Scientist: The target is a bacterial addiction module toxin of the RelE/StbE family, and the binder is a nanobody, numbered sequentially along its chain.

Target: MASYHLKIKPSARRELRKLPPPVIARLTTIIEGLKENPYPQGAKKMAGVQETWRIREGDYRIVYRILGNILTIEIIRIGHRREV

Starting nanobody: QVQLVESGGGLVQAGDSLTLSCAASGRTRGIFINGWFRQHPGKEREFVASINYILEKTYYADSVKGRFTISRDDVKNMVYLQMNSLKPEDTAVYYCAAKRVHYPGGRPVPRAYWGQGTQVTVSS

The two are predicted to dock like this:
Amino acid sequence: MASYHLKIKPSARRELRKLPPPVIARLTTIIEGLKENPYPQGAKKMAGVQETWRIREGDYRIVYRILGNILTIEIIRIGHRREV
Amino acid sequence: QVQLVESGGGLVQAGDSLTLSCAASGRTRGIFINGWFRQHPGKEREFVASINYILEKTYYADSVKGRFTISRDDVKNMVYLQMNSLKPEDTAVYYCAAKRVHYPGGRPVPRAYWGQGTQVTVSS
């Protein structure tokens, strides 16, 4: 059964670790869910960049890239939505 | 649909070590085996250890810190609990725990799954 491989850039991991524990839990759930469904409801493709998507959760945004040729999801950026 | 199977339990003496392992079978897409809990006779299930793959962090109950180590083999999709310096107080049924994210109403919601448990008995 094929599933996407999940990678996270070190910078994104560092940003996630800084957040309050309840926020970490919510964002972790979203990220883990991408392995099951890389295009969940509310995901939006980012204009002007190749194969890059974003999801909002409260005041936060997760930016990820889908590398379909190697079945990989890479978490690129996690941050406050007003700054991302 | 998904089954979690623990192995490695048994009867040992105080001071001994055991390694528990957990694997998933059946519909395993999206499953993250992420922790261990235990249940002493007549008590509620209690947290032992967990691992967050996204943060690359492990977490332990105070009663097992320094003695127990949770780890994962990504290739085999298995999770282990190394239990060293076992005490009679560690006697319990040990359960592995997993989660899968599903999308009721389009929003991600984690659902927990549990194994059937493996008995660890530590005699004096």
């Amino acid at each position: 059964m094929a599933s996407y491989h999940l990678k996270i850039k070190p910078s994104a991991r560092r940003e996630l670790r800084k957040l309050p524990p309840p926020v970490i839990a919510r964002l972790t759930t979203i990220i883990e869910g991408l392995k099951e469904n890389p295009y969940p409801q509310g995901a939006k493709k980012m204009a002007g960049v190749q194969e890059t998507w974003r999801i909002r959760e409260g005041d936060y945004r997760i930016v990820y890239r889908i590398l379909g040729n190697i079945l990989t999801i890479e978490i690129i950026r996690i941050g406050h939505r007003r700054e991302v | 649909q998904v089954q979690l199977v623990e192995s490695g339990g048994g009867l040992v003496q105080a001071g001994d070590s055991l390694t528990l392992s957990c694997a998933a079978s059946g519909r395993t897409r999206g499953i993250f085996i992420n922790g261990w809990f235990r249940q002493h006779p007549g008590k509620e299930r209690e947290f032992v250890a967990s691992i967050n793959y996204i943060l690359e962090k492990t977490y332990y109950a105070d009663s097992v810190k320094g003695r127990f180590t949770i780890s994962r083999d990504d290739v085999k999709n298995m999770v282990y609990l190394q239990m060293n310096s076992l005490k009679p107080e560690d006697t319990a049924v040990y359960y592995c725990a997993a989660k899968r994210v599903h999308y009721p109403g389009g929003r991600p919601v984690p659902r927990a799954y549990w194994g059937q448990g493996t008995q660890v008995t530590v005699s004096s």

Where does the nanobody sit?

Colleague: Mainly on the target's helical stretch from Arg13 to Glu36, beside a strand carrying Leu6 and Ile8. The site mixes hydrophobic side chains with charged ones. Every structure here, and every gain, loss or tie, is a computational estimate, not a measurement.

Scientist: What happens with L55Q/E56W in the binder's CDR2?

Colleague: Predicted affinity is about unchanged, so the starting design remains the current lead. Gln55 keeps the backbone hydrogen bond to target Arg17 but loses leucine's packing on Leu16, Arg17 and Ile24. Trp56 lies against target Arg13 without glutamate's salt bridge. Tryptophan stacking on arginine might compensate, but the contacts don't establish that.

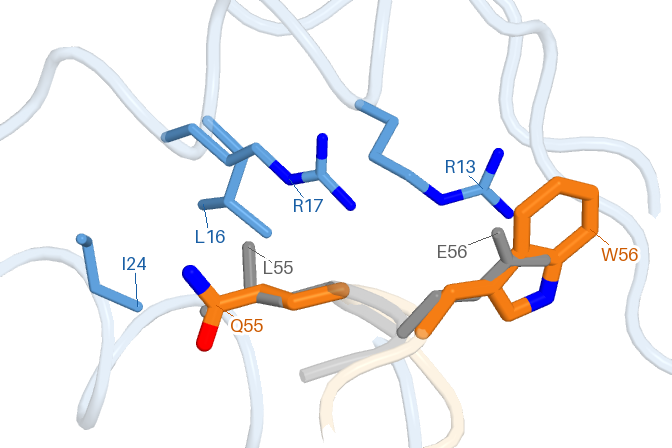
L55Q/E56W beside target Arg13, Leu16, Arg17 and Ile24, with old side chains gray, new ones orange and target residues blue. In every panel, a dashed line is a polar contact in that particular model; some don't hold up in repeat predictions, and the text doesn't count them.

Scientist: And K57R/Y103L?

Colleague: That candidate scores below the current lead. In CDR3, Tyr103 hydrogen-bonds to the target's Gly33 backbone and packs on Gly33, Asn37 and Pro40; leucine keeps only the Gly33 packing. In CDR2, Arg57 brings positive charge close to target Arg17. Either lost contact or repulsion could be responsible.

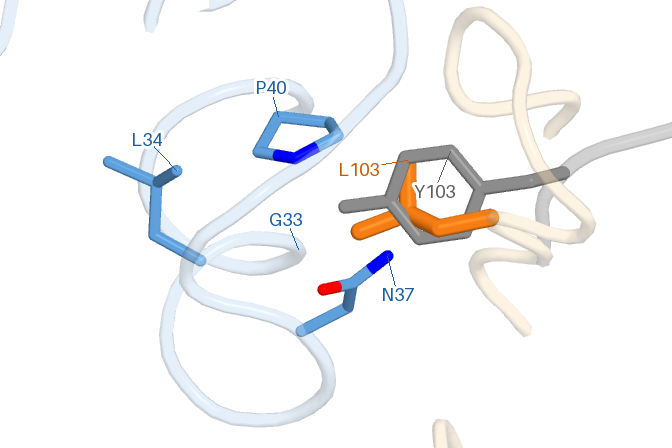
Y103L with target Gly33, Leu34, Asn37 and Pro40.

Scientist: How about F32Y/Y103W?

Colleague: It ties in silico and isn't carried forward. The pose shifts, with Trp103 leaving target Gly33 for Ile30, Pro40, Gly42 and Ile55. In CDR1, Tyr32 keeps target Glu32 but trades Lys35 for Thr28. Binder Arg72 takes over from Lys99 in a salt bridge to Glu32, so this looks like an exchange of comparable contacts.

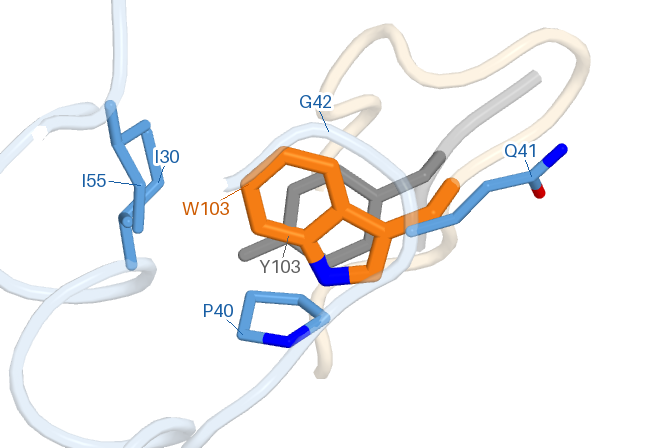
Y103W with target Ile30, Pro40, Gln41, Gly42 and Ile55, the old binder laid onto the new pose.

Scientist: What does L55K/G105R do?

Colleague: It is predicted to impair binding severely. No reliable pose emerges, so any explanation is tentative. Lysine puts a positive charge where leucine meets target Leu16, Ile24 and the already positive Arg17. Arg105 adds another in place of a CDR3 glycine that only grazes target Gln41.

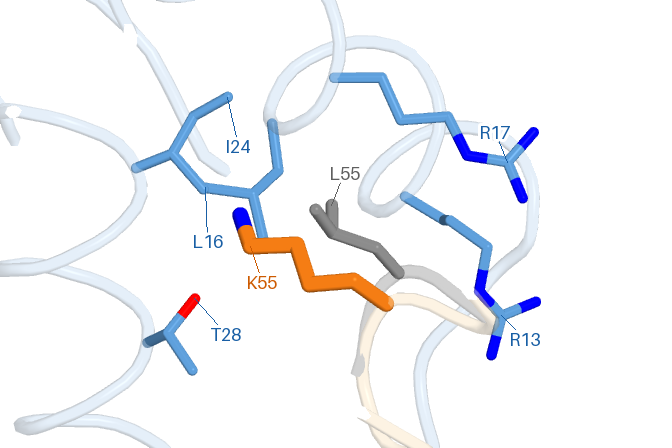
L55K laid onto the earlier design's pose, with target Arg13, Leu16, Arg17, Ile24 and Thr28.

Scientist: What about G30S/L55I?

Colleague: This pair is computed to be favorable and becomes the current lead. In CDR1, Ser30 packs against target Glu36 and hydrogen-bonds to it, where glycine hardly reaches. Ile55 preserves leucine's packing and its backbone bond to target Arg17. Binder Asn52 and Glu56 also gain hydrogen bonds, to target Thr28 and Arg17 respectively. Extra polar contacts with the hydrophobic patch still covered may explain the gain, though neither replacement is isolated.

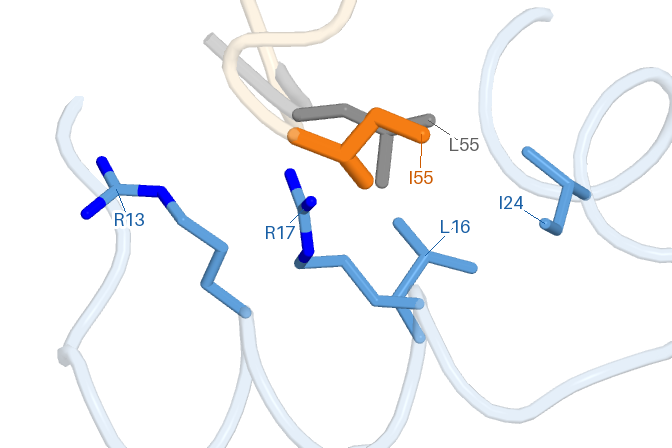
L55I with target Arg13, Leu16, Arg17 and Ile24.

Scientist: On that background, how does G105Y/G106T fare?

Colleague: Predicted affinity is lower. Like the glycines, both new CDR3 residues merely brush target Gln41. Meanwhile binder Ser30 loses its hydrogen bond, and Val101 loses its packing on target Glu32 and Gly33. Glycine permits backbone angles that other residues resist, so the loop may need it here.

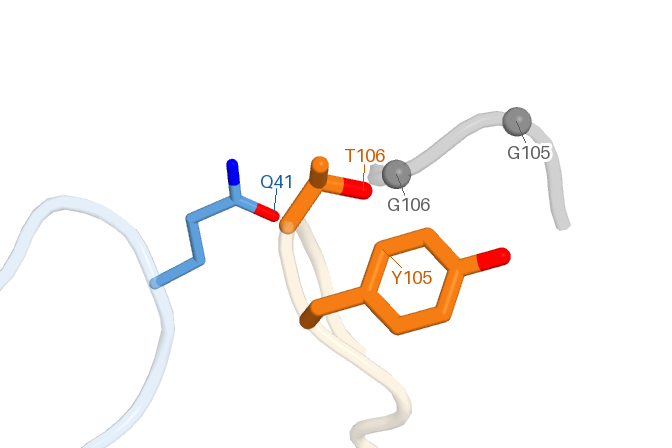
G105Y/G106T near target Gln41, the old binder laid onto the new pose.

Scientist: And R100A/P110A, also in CDR3?

Colleague: It outperforms the current lead in silico and takes its place. Position 100 has no stable target contact either way, and Ala110 gives up most of proline's packing on target Thr29. The gains appear in CDR1: Arg27 forms a salt bridge with target Glu36, Arg29's backbone bonds to Lys35, and Phe32 reaches Thr28. Ser30's hydrogen bond and Phe32's contact with Lys35 disappear. The effect seems indirect, perhaps through the loops settling differently.

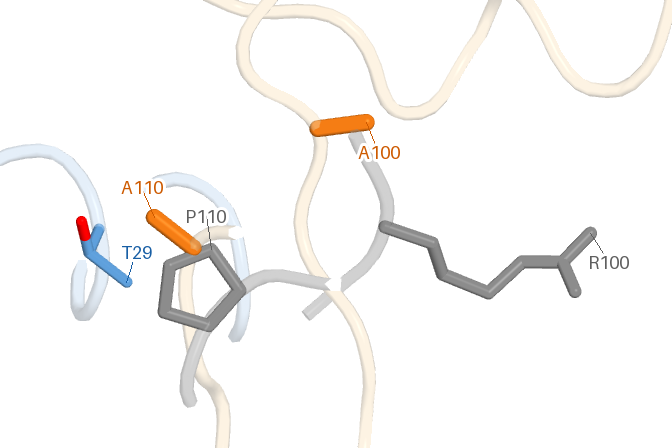
P110A and R100A with target Thr29.

Scientist: What comes of F32Y/Y103F?

Colleague: It scores level with the current lead, which stays. Tyr32 retains phenylalanine's packing on target Thr28, Thr29 and Glu32 and adds a hydrogen bond to Thr29. Phe103 loses the bond to target Gly33 but packs on Gly33 and Glu36. One hydroxyl gained may offset one lost, or the rings may simply matter more.

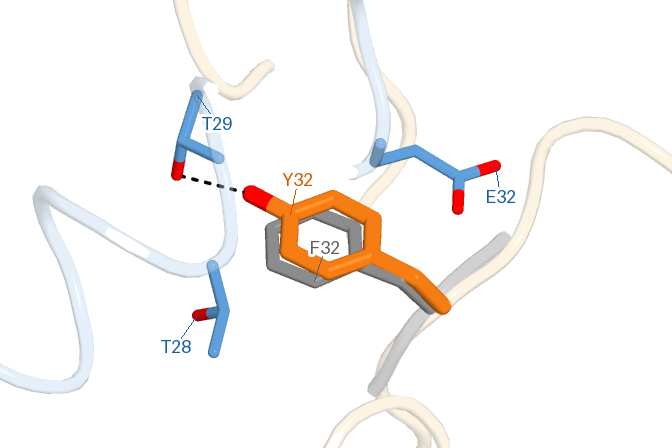
F32Y with target Thr28, Thr29 and Glu32.

Scientist: How does I31Y/I54W compare?

Colleague: It scores far below the current lead. Binder Ile54, in CDR2, rests on target Ile8, Thr28 and Ile31. Tryptophan keeps those, adds Leu6, and hydrogen-bonds to Glu32 and, through its backbone, Arg13. Binder Tyr31, like the isoleucine before it, scarcely meets the target. However, binder Arg27's salt bridge and Arg29's backbone bond vanish, so the added bulk may unseat CDR1.

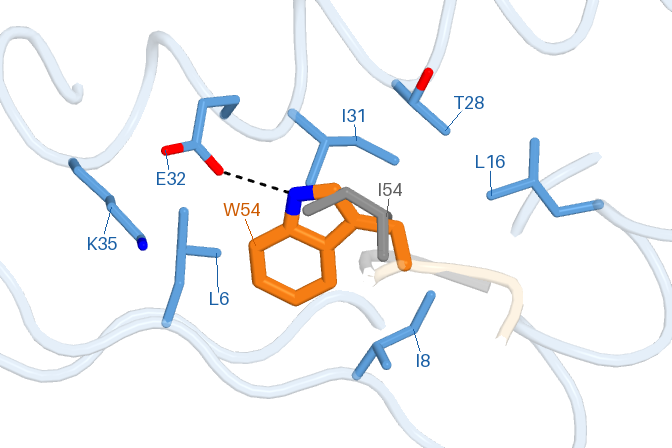
I54W with target Leu6, Ile8, Leu16, Thr28, Ile31, Glu32 and Lys35.

Scientist: And I54Y/V109T?

Colleague: The pair is computed to be strongly unfavorable. Tyr54 leaves target Ile8, picks up Leu6 and Glu32, and hydrogen-bonds to Glu32 and Arg13. In CDR3, Thr109 stays as peripheral as valine, while binder Phe32 loses target Thr29. The new hydrogen bonds may not repay a poorer fit in a largely hydrophobic spot.

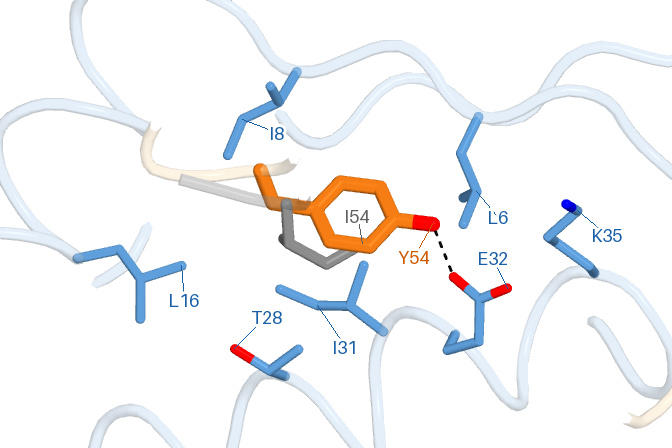
I54Y with target Leu6, Ile8, Leu16, Thr28, Ile31, Glu32 and Lys35.

Scientist: What about S30N/F32S in CDR1?

Colleague: Predicted affinity is much lower. Ser32 hydrogen-bonds to target Glu32 but cannot replace the ring's packing across Thr28, Thr29 and Glu32. Asn30 gains contact with target Glu36, while binder Arg27 loses its salt bridge there. Removing a broad nonpolar surface plausibly accounts for much of the cost.

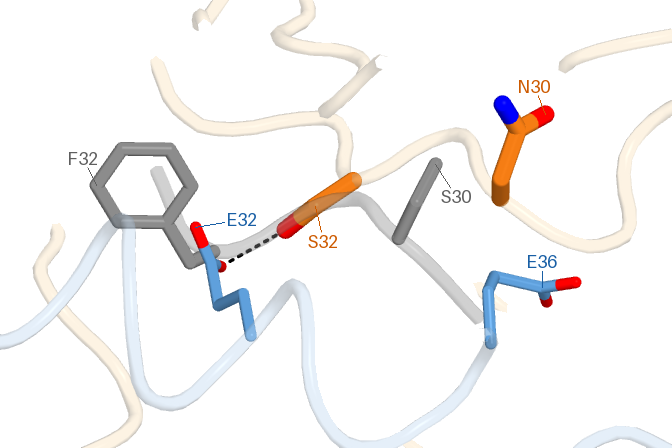
F32S and S30N with target Glu32 and Glu36, the old binder laid onto the new pose.

Scientist: How does I54H/Y103H do?

Colleague: It underperforms badly in silico. His54 hydrogen-bonds to target Glu32 and Arg13 but loses isoleucine's contact with Ile31. His103 packs on target Gly33 and Glu36 without tyrosine's hydrogen bond. Phenylalanine makes that same trade in a candidate that ties, which casts suspicion on the polar ring at 54 without proving it responsible.

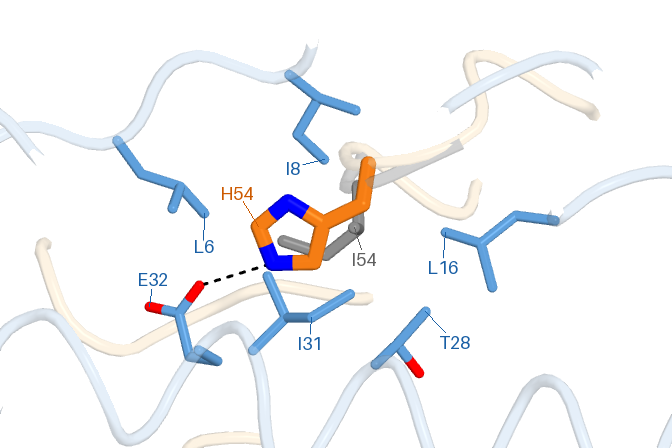
I54H with target Leu6, Ile8, Leu16, Thr28, Ile31 and Glu32.

Scientist: And I31V/I54L?

Colleague: These replacements are predicted to impair binding. Leu54 keeps target Thr28 and Ile31 and gains a backbone bond to Arg13, but loses Ile8. Binder Val31 makes no lasting target contact. Leucine branches farther from the backbone than isoleucine, so shape may matter as well as hydrophobicity.

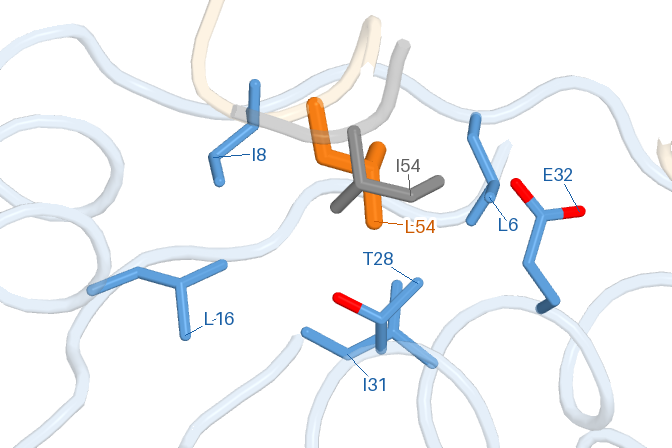
I54L with target Leu6, Ile8, Leu16, Thr28, Ile31 and Glu32.

Scientist: What is the result for R29T/V101L?

Colleague: It scores below the current lead. Binder Thr29 touches target Glu36 but loses arginine's hydrogen bonds to Ser3 and Lys35. In CDR3, Leu101 holds target Glu32 while losing Thr29. Binder Arg27's salt bridge and part of Phe32's packing also go, apparently outweighing new polar contacts from Lys99, Tyr103 and Gly106.

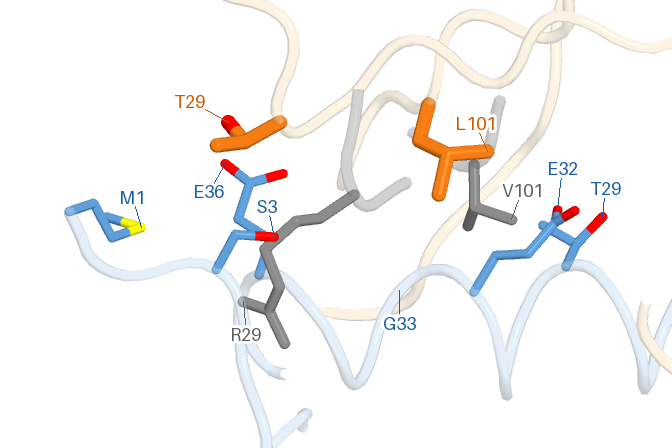
R29T/V101L with target Met1, Ser3, Thr29, Glu32, Gly33 and Glu36, the old binder laid onto the new pose.

Scientist: And S30N/Y59R?

Colleague: That is computed to be unfavorable. Asn30 packs on target Glu36, which serine now doesn't, and Arg59 in CDR2 loses tyrosine's faint contact with target Ile24. Binder Phe32 slips off target Thr29, and Ile54 trades Ile8 for Leu6. That disturbed packing may matter more than the contacts at the replaced positions.

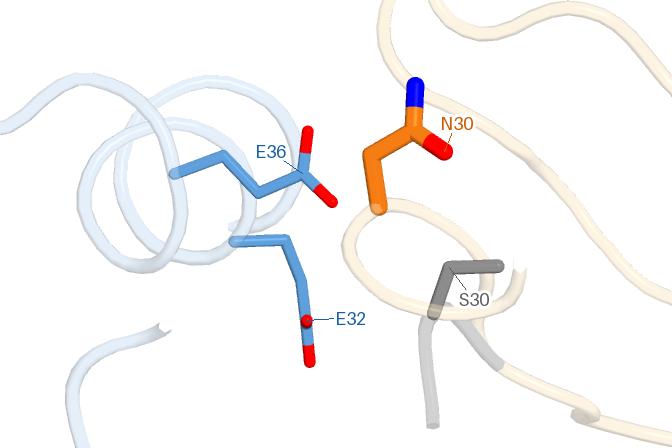
S30N with target Glu32 and Glu36.

Scientist: What about S30R/I54L?

Colleague: Predicted affinity is far lower. Arg30 only skims target Glu36, forming no salt bridge, and binder Arg27 loses its own. Leu54 keeps isoleucine's partners and adds target Leu6 and the Arg13 bond, but binder Phe32 loses Thr29. An opposite charge nearby evidently doesn't guarantee a useful pairing.

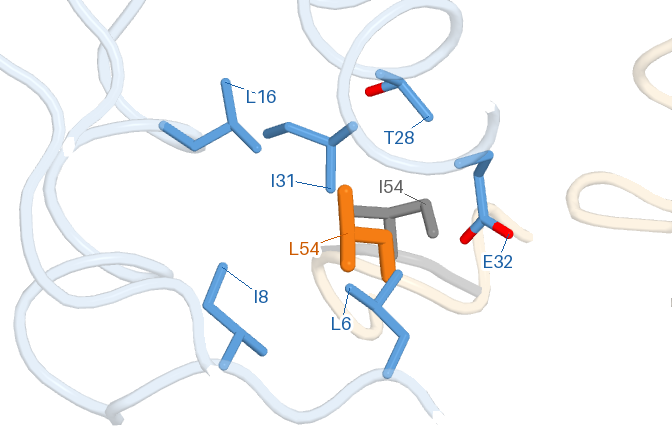
I54L with target Leu6, Ile8, Leu16, Thr28, Ile31 and Glu32.

Scientist: How does F32L/I54L fare?

Colleague: It underperforms the current lead in silico. Leu32 still covers target Thr28 and Thr29 but misses Glu32, which the larger ring reaches. Leu54 again adds target Leu6 and the Arg13 bond to isoleucine's contacts. The smaller side chain at 32 may contribute, but the two effects can't be separated.

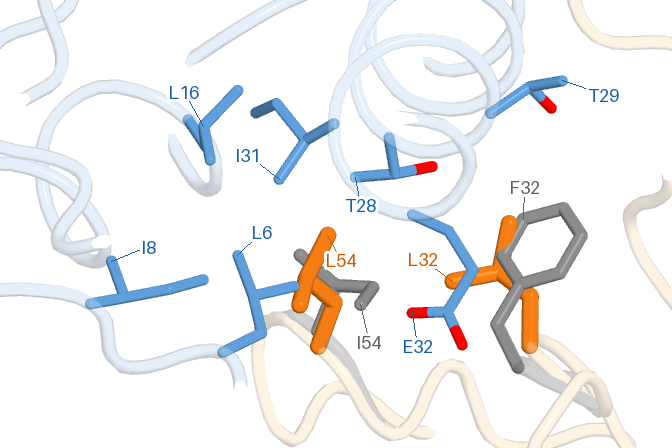
I54L and F32L with target Leu6, Ile8, Leu16, Thr28, Thr29, Ile31 and Glu32.

Scientist: And I31L/P108R?

Colleague: This candidate is predicted to impair binding greatly. In CDR3, Arg108 keeps proline's contact with target Ile30, adds Thr29 and forms a salt bridge with Glu57. Binder Leu31 has no persistent contact. The pose shifts, and CDR1 loses its links to target Glu36, Lys35 and Thr28. The new salt bridge may come at the expense of the existing fit.

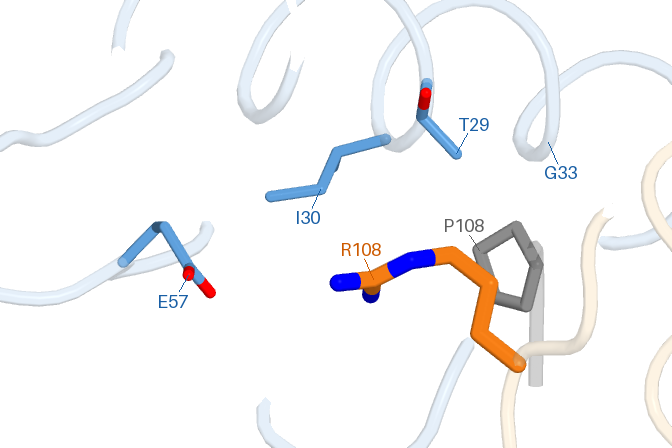
P108R with target Thr29, Ile30, Gly33 and Glu57.

Scientist: What does I54L/V101L give?

Colleague: It scores far below the current lead. Leu54 extends isoleucine's packing to target Leu6 and Leu16 and bonds to Arg13, while Leu101 keeps valine's contacts with Thr29 and Glu32. Only binder Phe32's contact with target Thr29 is lost, so the contacts don't explain a drop this large.

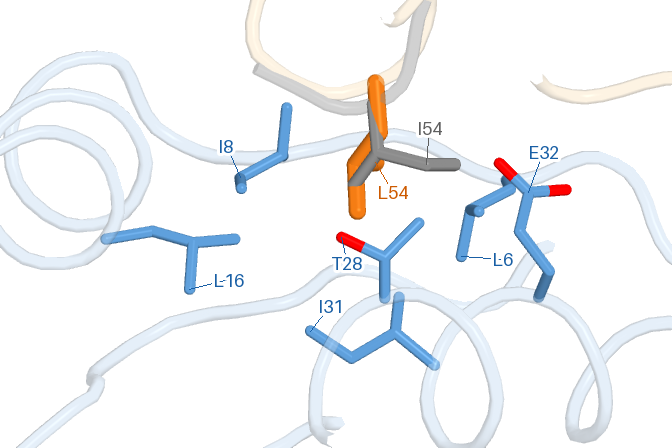
I54L with target Leu6, Ile8, Leu16, Thr28, Ile31 and Glu32.

Scientist: Which design comes out best overall?

Colleague: The one carrying G30S/L55I/R100A/P110A. It scores far above the starting nanobody, with a confidently predicted interface.

Final nanobody: QVQLVESGGGLVQAGDSLTLSCAASGRTRSIFINGWFRQHPGKEREFVASINYIIEKTYYADSVKGRFTISRDDVKNMVYLQMNSLKPEDTAVYYCAAKAVHYPGGRPVARAYWGQGTQVTVSS

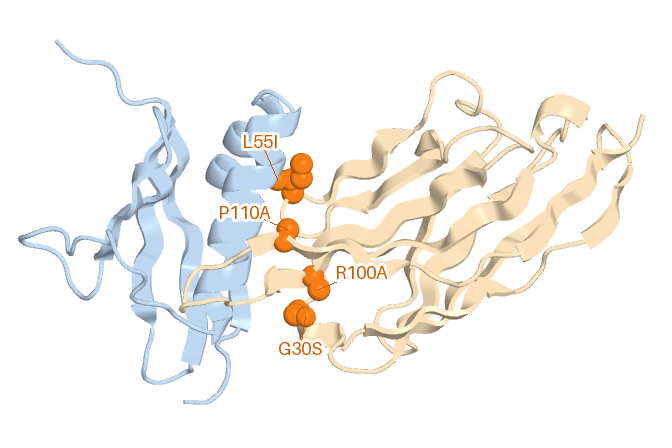
The whole final complex, target pale blue and binder pale orange, with side chains that differ from the start as orange spheres.

Scientist: So what does this target want from a binder?

Colleague: The predictions favor compact hydrophobic side chains in CDR2: Ile54 on target Ile8, Thr28 and Ile31, and Ile55 on Leu16, Arg17 and Ile24. Every candidate replacing Ile54 scores lower, even with leucine, though each carries another replacement. Position 55 seems more tolerant, since the glutamine candidate ties.

They also favor an aromatic ring at binder position 32, across target Thr28, Thr29 and Glu32, and one such as tyrosine or phenylalanine at 103, against Gly33. Binder Val101 and Pro108 complete the packing along that helix. Around it, binder Arg27 pairs with target Glu36, Glu56 with Arg13, and Arg29 bonds to Ser3 and Lys35. Small residues suit binder positions 30, 100 and 110, perhaps indirectly.

The predictions argue against added positive charge near target Arg17, large or polar rings at binder position 54, shrinking Phe32, and replacing the glycines at 105 and 106. Above all, they disfavor gaining a hydrogen bond or salt bridge at the cost of the existing fit.